# Redesigning an antibody against an HTH cro/C1-type protein

The target is an HTH cro/C1-type domain-containing protein from Mycobacteriaceae.

Target sequence: MGIDLFPGITKPTSRDRLGIELADEQLGMIFGMRRVRQECGLSISEVAEAMKVDPAQVSRLESGATNPTMATLRRYAKAVGAVFRVQVRHWQDEQTRMVKRSVEAWESRDEAPSSAEVVSPEFHLKQISAPR

Starting Fv, with heavy (HC) and light (LC) chains each numbered sequentially: VH: EVQLVESGGGVVQPGRSLRLSCAASEFDYIVLESHWVRQAPGKGLEWVALIEYGYGRKYYADSVKGRFTISRDNSKNTLYLQMNSLRAEDTAVYYCARELFSRVRPGLTIDVWGQGTTVTVSS VL: EIVMTQSPAFMSATPGDKVNISCKASQDIDFQLNWYQQKPGEAAIFIIQEATKLQPGISPRFSGSGYGTDFTLTINNIESEDAAYYFCLQRNRLQSTFGGGTKVEIK

Every structure and binding outcome here comes from computation rather than experiment.

## Mutant 1

With HC E52→D / LC D30→S, the binder is predicted to grip the target better than the starting design, which has no reliable pose. HC D52 now grazes target R35, and LC S30 grazes target S45. Such faint contacts do not explain the gain. This mutant becomes the template, the best design so far and the base for further mutations.

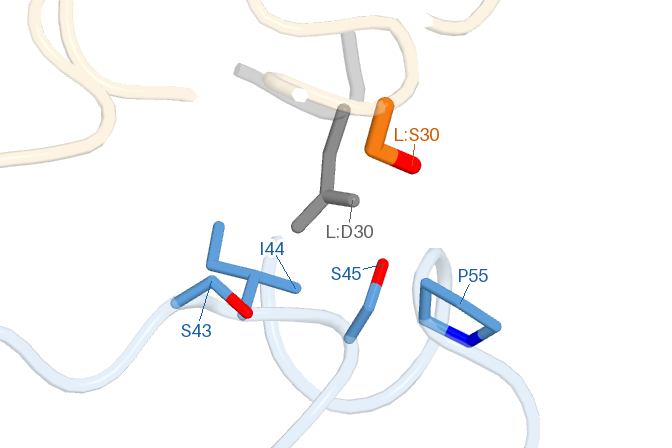
LC D30→S near target S43, I44 and S45, with the old side chain gray, the new one orange and target residues blue. Here and below, any dashes link polar atoms that lie close in one sampled model; only those that persist from model to model count as bonds in the text.

## Mutant 2

With HC Y53→T / HC R103→I / LC L94→M in place, predicted binding is far worse. In the template, HC Y53 hydrogen-bonds to target D24 and lies against L27, G28 and F31, while HC R103 skims target A65 and LC L94 meets target Q38. Threonine probably cannot cover that helix as an aromatic ring does, but the mutant cannot be placed reliably, and any of the mutations may contribute.

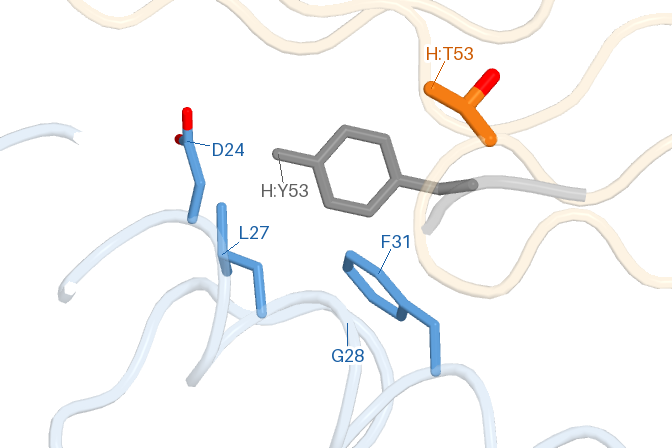
HC Y53→T, overlaid on the template's pose, beside target D24, L27, G28 and F31.

## Mutant 3

Introduced into the template, HC F101→Y / HC R103→Y is a setback for modelled binding. HC F101 had rested on target L27, G64 and A65, with HC R103 at the edge of A65. The mutations add a hydroxyl and trade a flexible cation for a ring, but with no dependable pose, the cause stays open.

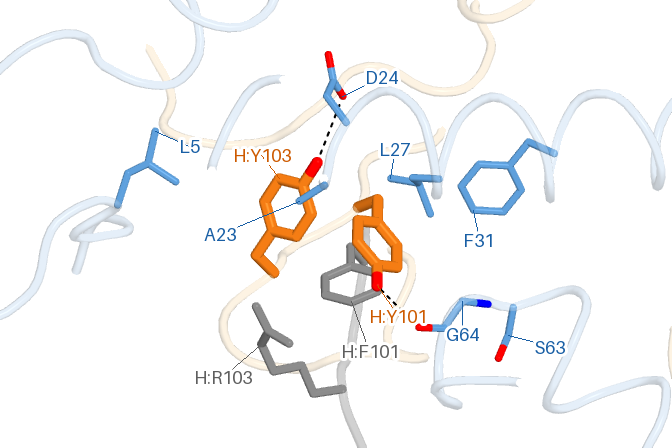
HC F101→Y / HC R103→Y with target D24, L27, F31, S63 and G64.

## Mutant 4

Computationally, HC R103→Y / HC P106→Y / LC Q32→H binds less favorably than the template. There, HC P106 leans on target R60 and LC Q32 on target I44, whereas the mutant's placement is uncertain. Losing proline may loosen CDR-H3. HC R103→Y, shared with the previous mutant, is another suspect.

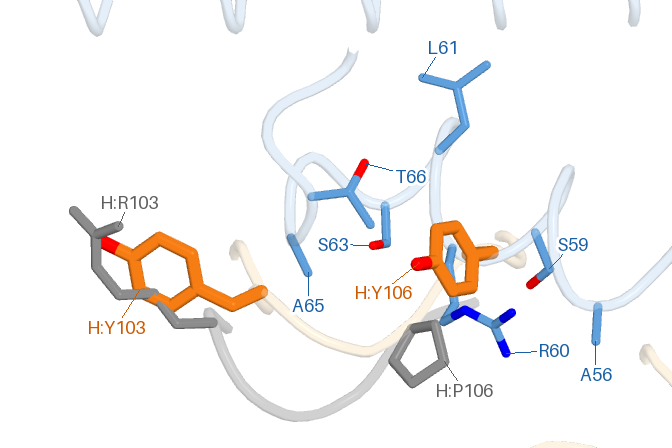
HC P106→Y / HC R103→Y, overlaid on the template's pose, near target S59, R60, S63 and A65.

## Mutant 5

Under HC F101→Y / LC N92→D, predicted binding is better. HC Y101 keeps a ring on target L27, reaches F31 and hydrogen-bonds to the backbone of S63 and G64. LC D92 retains a backbone hydrogen bond with target R37, and its new charge adds a salt bridge.

The pose shifts, costing HC Y53 its hydrogen bond to target D24 and its packing on L27. Since HC Y101 also appeared in mutant 3, the accompanying mutations seem to decide the outcome. Both mutations join the template.

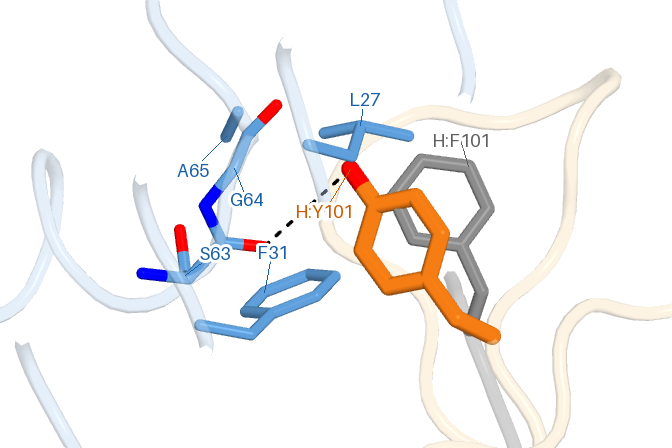
HC F101→Y among target L27, F31, S63, G64 and A65.

## Mutant 6

In the model, HC R57→D / HC Y101→M hurts binding badly and leaves no trustworthy pose. HC R57 had formed a salt bridge with target E39, which aspartate would likely repel. Methionine lacks both the ring and the hydroxyl that suit HC Y101 to the target's hydrophobic patch and nearby backbone. Either loss could account for the drop.

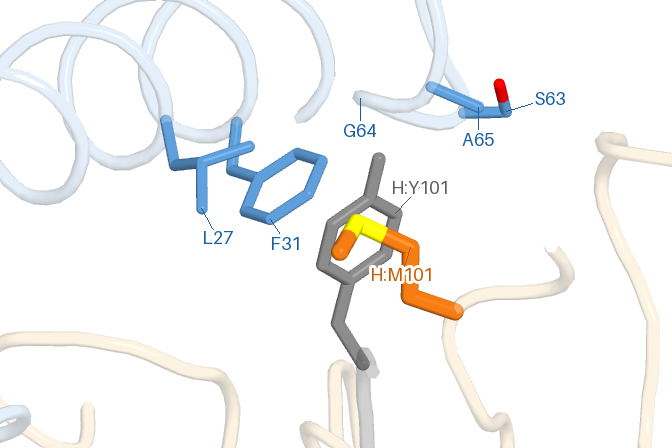
HC Y101→M with target L27, F31, S63, G64 and A65.

## Mutant 7

With HC D28→T / HC Y29→G / HC I30→L / HC D111→E, the binder is expected to grip better. Where HC I30 only brushed target D24 and L27, leucine settles against both, and against target F123, in a shifted pose. The other new residues make no lasting target contact. Leucine's different branching is thus a plausible cause, though a reshaped loop could also matter. All four mutations carry forward.

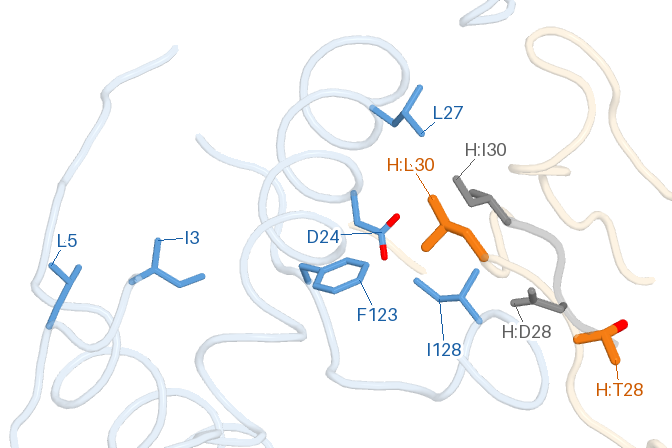
HC I30→L / HC D28→T near target I3, D24, L27 and F123.

## Mutant 8

With HC Y55→L / HC R57→N in place, predicted binding is about the same. HC Y55 had lain against target S120 and P121, while leucine finds no steady partner, suggesting that contact is dispensable. HC R57 only grazes target E39 in this template, as does the asparagine replacing it. The template stays.

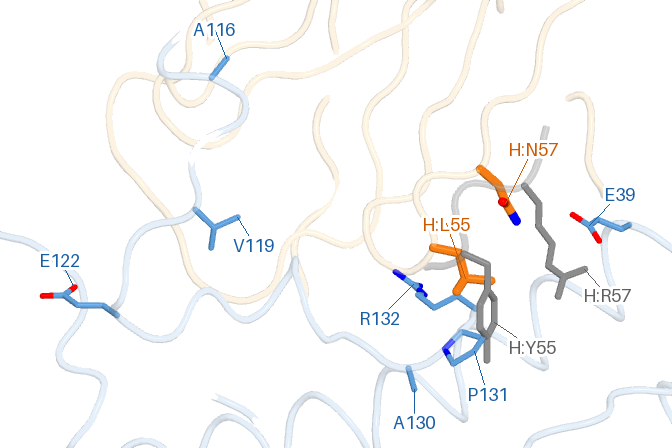
HC Y55→L / HC R57→N with target E39, V119 and E122.

## Mutant 9

Introduced together, HC L32→I / HC G54→I / HC Y55→L is a predicted improvement. HC I32 preserves contact with target F31, and HC I54 adds a side chain over target G28 and F31. As the pose shifts, HC L55 lands on target G32 and R35, and HC D52 also presses against R35.

Glycines leave shallow hollows in the target helix, which these aliphatic side chains plausibly fill. HC L55 found no such site in mutant 8, so its role appears to depend on its neighbors. This is the new template.

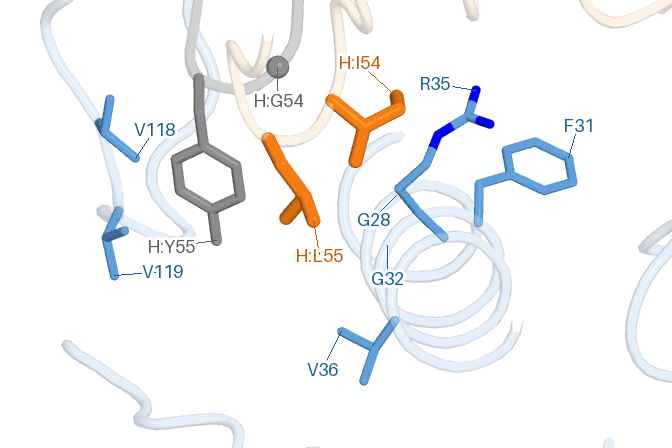
HC Y55→L / HC G54→I beside target G28, F31, G32 and R35.

## Mutant 10

Computationally, HC E26→Y / LC D92→Y binds far less favorably than the template. HC position 26 has no steady target contact before or after. LC Y92 reaches target S43 and I44 but gives up the salt bridge and backbone hydrogen bond with R37. Nearby, LC D28 and LC S30 lose their holds on target S45 and I44. Removing the acid looks like the costlier change.

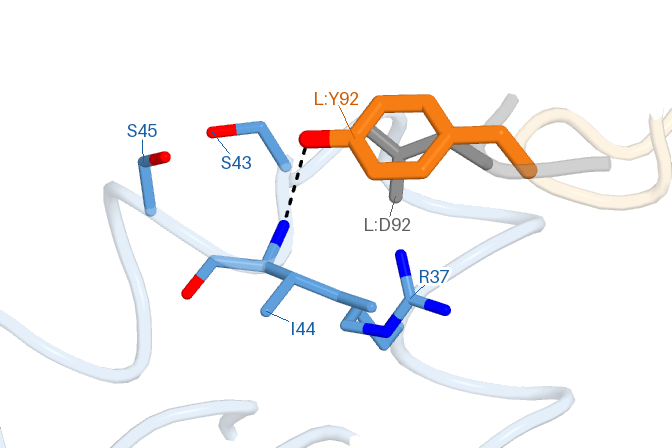
LC D92→Y with target R37, S43, I44 and S45.

## Mutant 11

Under HC G107→D / LC E50→Q, modelled binding is worse. HC G107 had skimmed target S63, G64 and A65, while aspartate skims only A65. Yet LC Q50 gains a hydrogen bond to target S59, and HC E99 a salt bridge to target R34. The contacts do not explain the decline, though CDR-H3 may need glycine's flexibility.

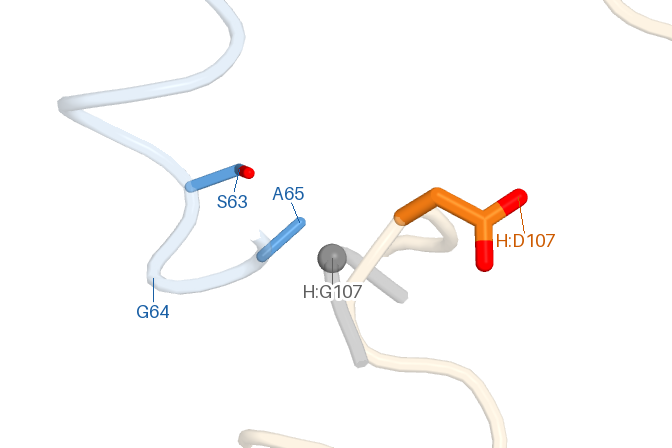
HC G107→D near target S63, G64 and A65.

## Mutant 12

In the model, HC E33→A / HC R103→K / LC D28→E makes little difference to binding. HC E33's salt bridge to target R35 disappears, along with HC R103's bridge to target D24 and LC D28's hydrogen bond to target S45. Perhaps these polar pairs barely repay the cost of shedding water, or the shifted pose compensates. The template is unchanged.

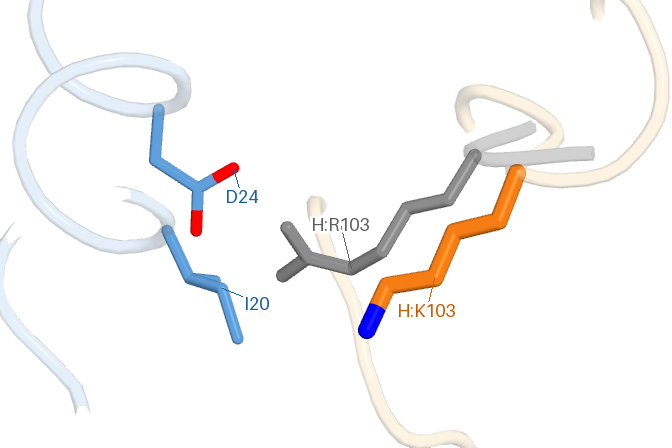
HC R103→K with target I20 and D24.

## Mutant 13

With HC I32→F / HC L55→F / HC R103→S, the predicted grip is worse. HC F32 spreads from target F31 onto L27 and G28, HC F55 keeps leucine's partners, and HC S103 replaces the salt bridge to target D24 with a hydrogen bond. Meanwhile, HC L30 leaves target L27, and HC Y101 loses its hydrogen bond to target G64. The larger rings may displace well-seated neighbors.

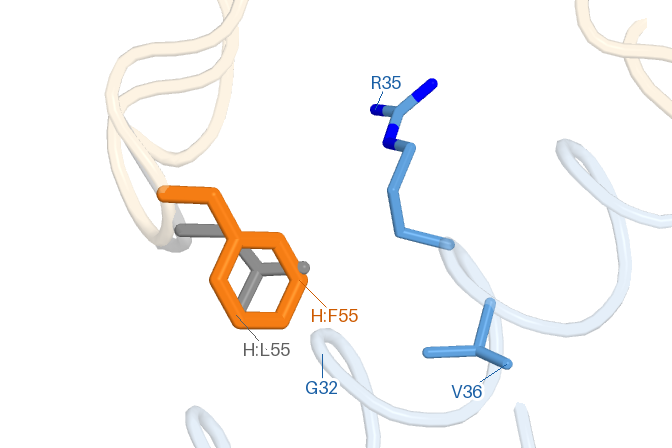
HC L55→F beside target G32, R35 and V36.

## Mutant 14

With LC E50→T / LC R93→L in place, binding is expected to be far worse, and no convincing pose emerges. LC E50 had only brushed target S59 and S63, while LC R93 rested on target S43. That polar loop may suit a long, flexible arginine better than leucine, although neither mutation is tested alone.

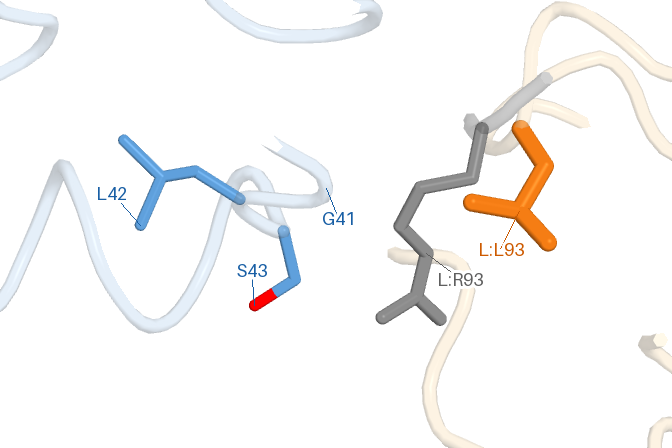
LC R93→L, overlaid on the template's pose, near target G41, L42 and S43.

## Mutant 15

Introduced into the template, HC G107→P / LC L94→W is a large predicted setback. HC P107 presses on target S59, E62 and S63, where glycine made only light contact. LC W94 keeps target R35 and Q38, adding E39 and a backbone hydrogen bond to Q38.

The shifted pose gains salt bridges to target R34 but breaks the one between HC R57 and target E39, and pulls HC L30 off target L27. Added rigidity or bulk may compromise the overall fit despite the new contacts.

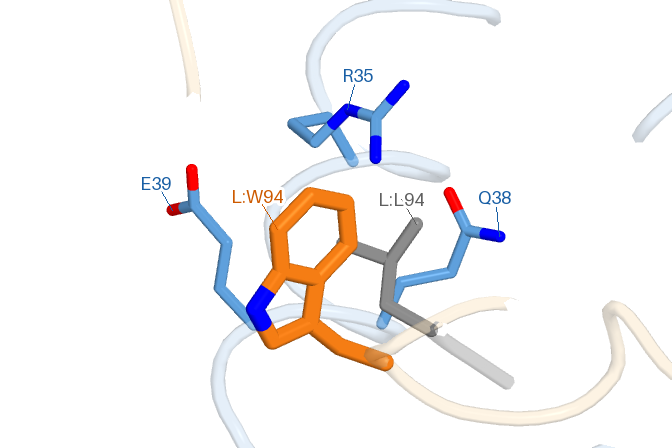
LC L94→W with target R35, Q38 and E39.

## Mutant 16

Computationally, HC L50→N / LC F31→D / LC R91→K binds more favorably than the template. HC N50 hydrogen-bonds to target R35, which leucine simply lay against. LC D31 trades ring packing on target A56 for a hydrogen bond to S59, and LC K91 preserves a backbone hydrogen bond with target Q38.

Polar side chains plausibly suit these partners better, even though the shift brings HC D52 near the like-charged target E39. All three mutations are kept, with their individual contributions unresolved.

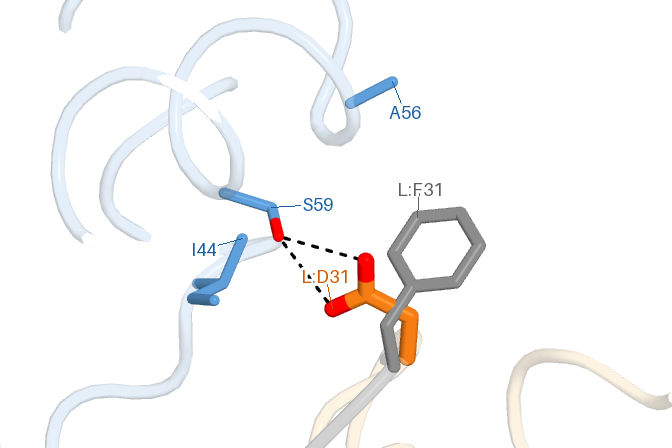
LC F31→D near target I44, A56 and S59.

## The final design

Mutant 16 is the best overall and is predicted to bind far better than the start. It also carries the mutations from mutants 1, 5, 7 and 9.

Final sequence: VH: EVQLVESGGGVVQPGRSLRLSCAASEFTGLVIESHWVRQAPGKGLEWVANIDYILGRKYYADSVKGRFTISRDNSKNTLYLQMNSLRAEDTAVYYCARELYSRVRPGLTIEVWGQGTTVTVSS VL: EIVMTQSPAFMSATPGDKVNISCKASQDISDQLNWYQQKPGEAAIFIIQEATKLQPGISPRFSGSGYGTDFTLTINNIESEDAAYYFCLQKDRLQSTFGGGTKVEIK

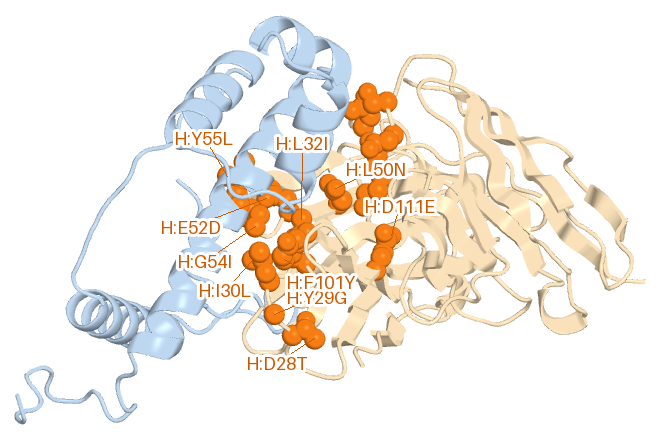
The final complex, with the target pale blue, the binder pale orange and side chains that differ from the start as orange spheres.

## What this target wants

The predictions favor hydrophobic cover over target L27, G28, F31 and G32. That means leucine or isoleucine at HC 30, 32, 54 and 55, and a tyrosine at HC 101 that also hydrogen-bonds to the target backbone.

Beyond that patch, they favor polar partners: an acid at LC 92 for target R37, asparagine at HC 50 for target R35, and aspartate at LC 31 for target S59. LC R93 and LC L94 cover the target from R35 to S43. The salt bridges from HC E33, R57 and R103 appear more negotiable, since each residue is replaced in a mutant with little predicted change.

The modelled setbacks argue against aromatic bulk at HC 32, LC 92 or LC 94, an acid at HC 57, losing the rings at HC 53 or 101, and replacing HC G107 or LC R93. Each of these came with other mutations, so these preferences remain inferences.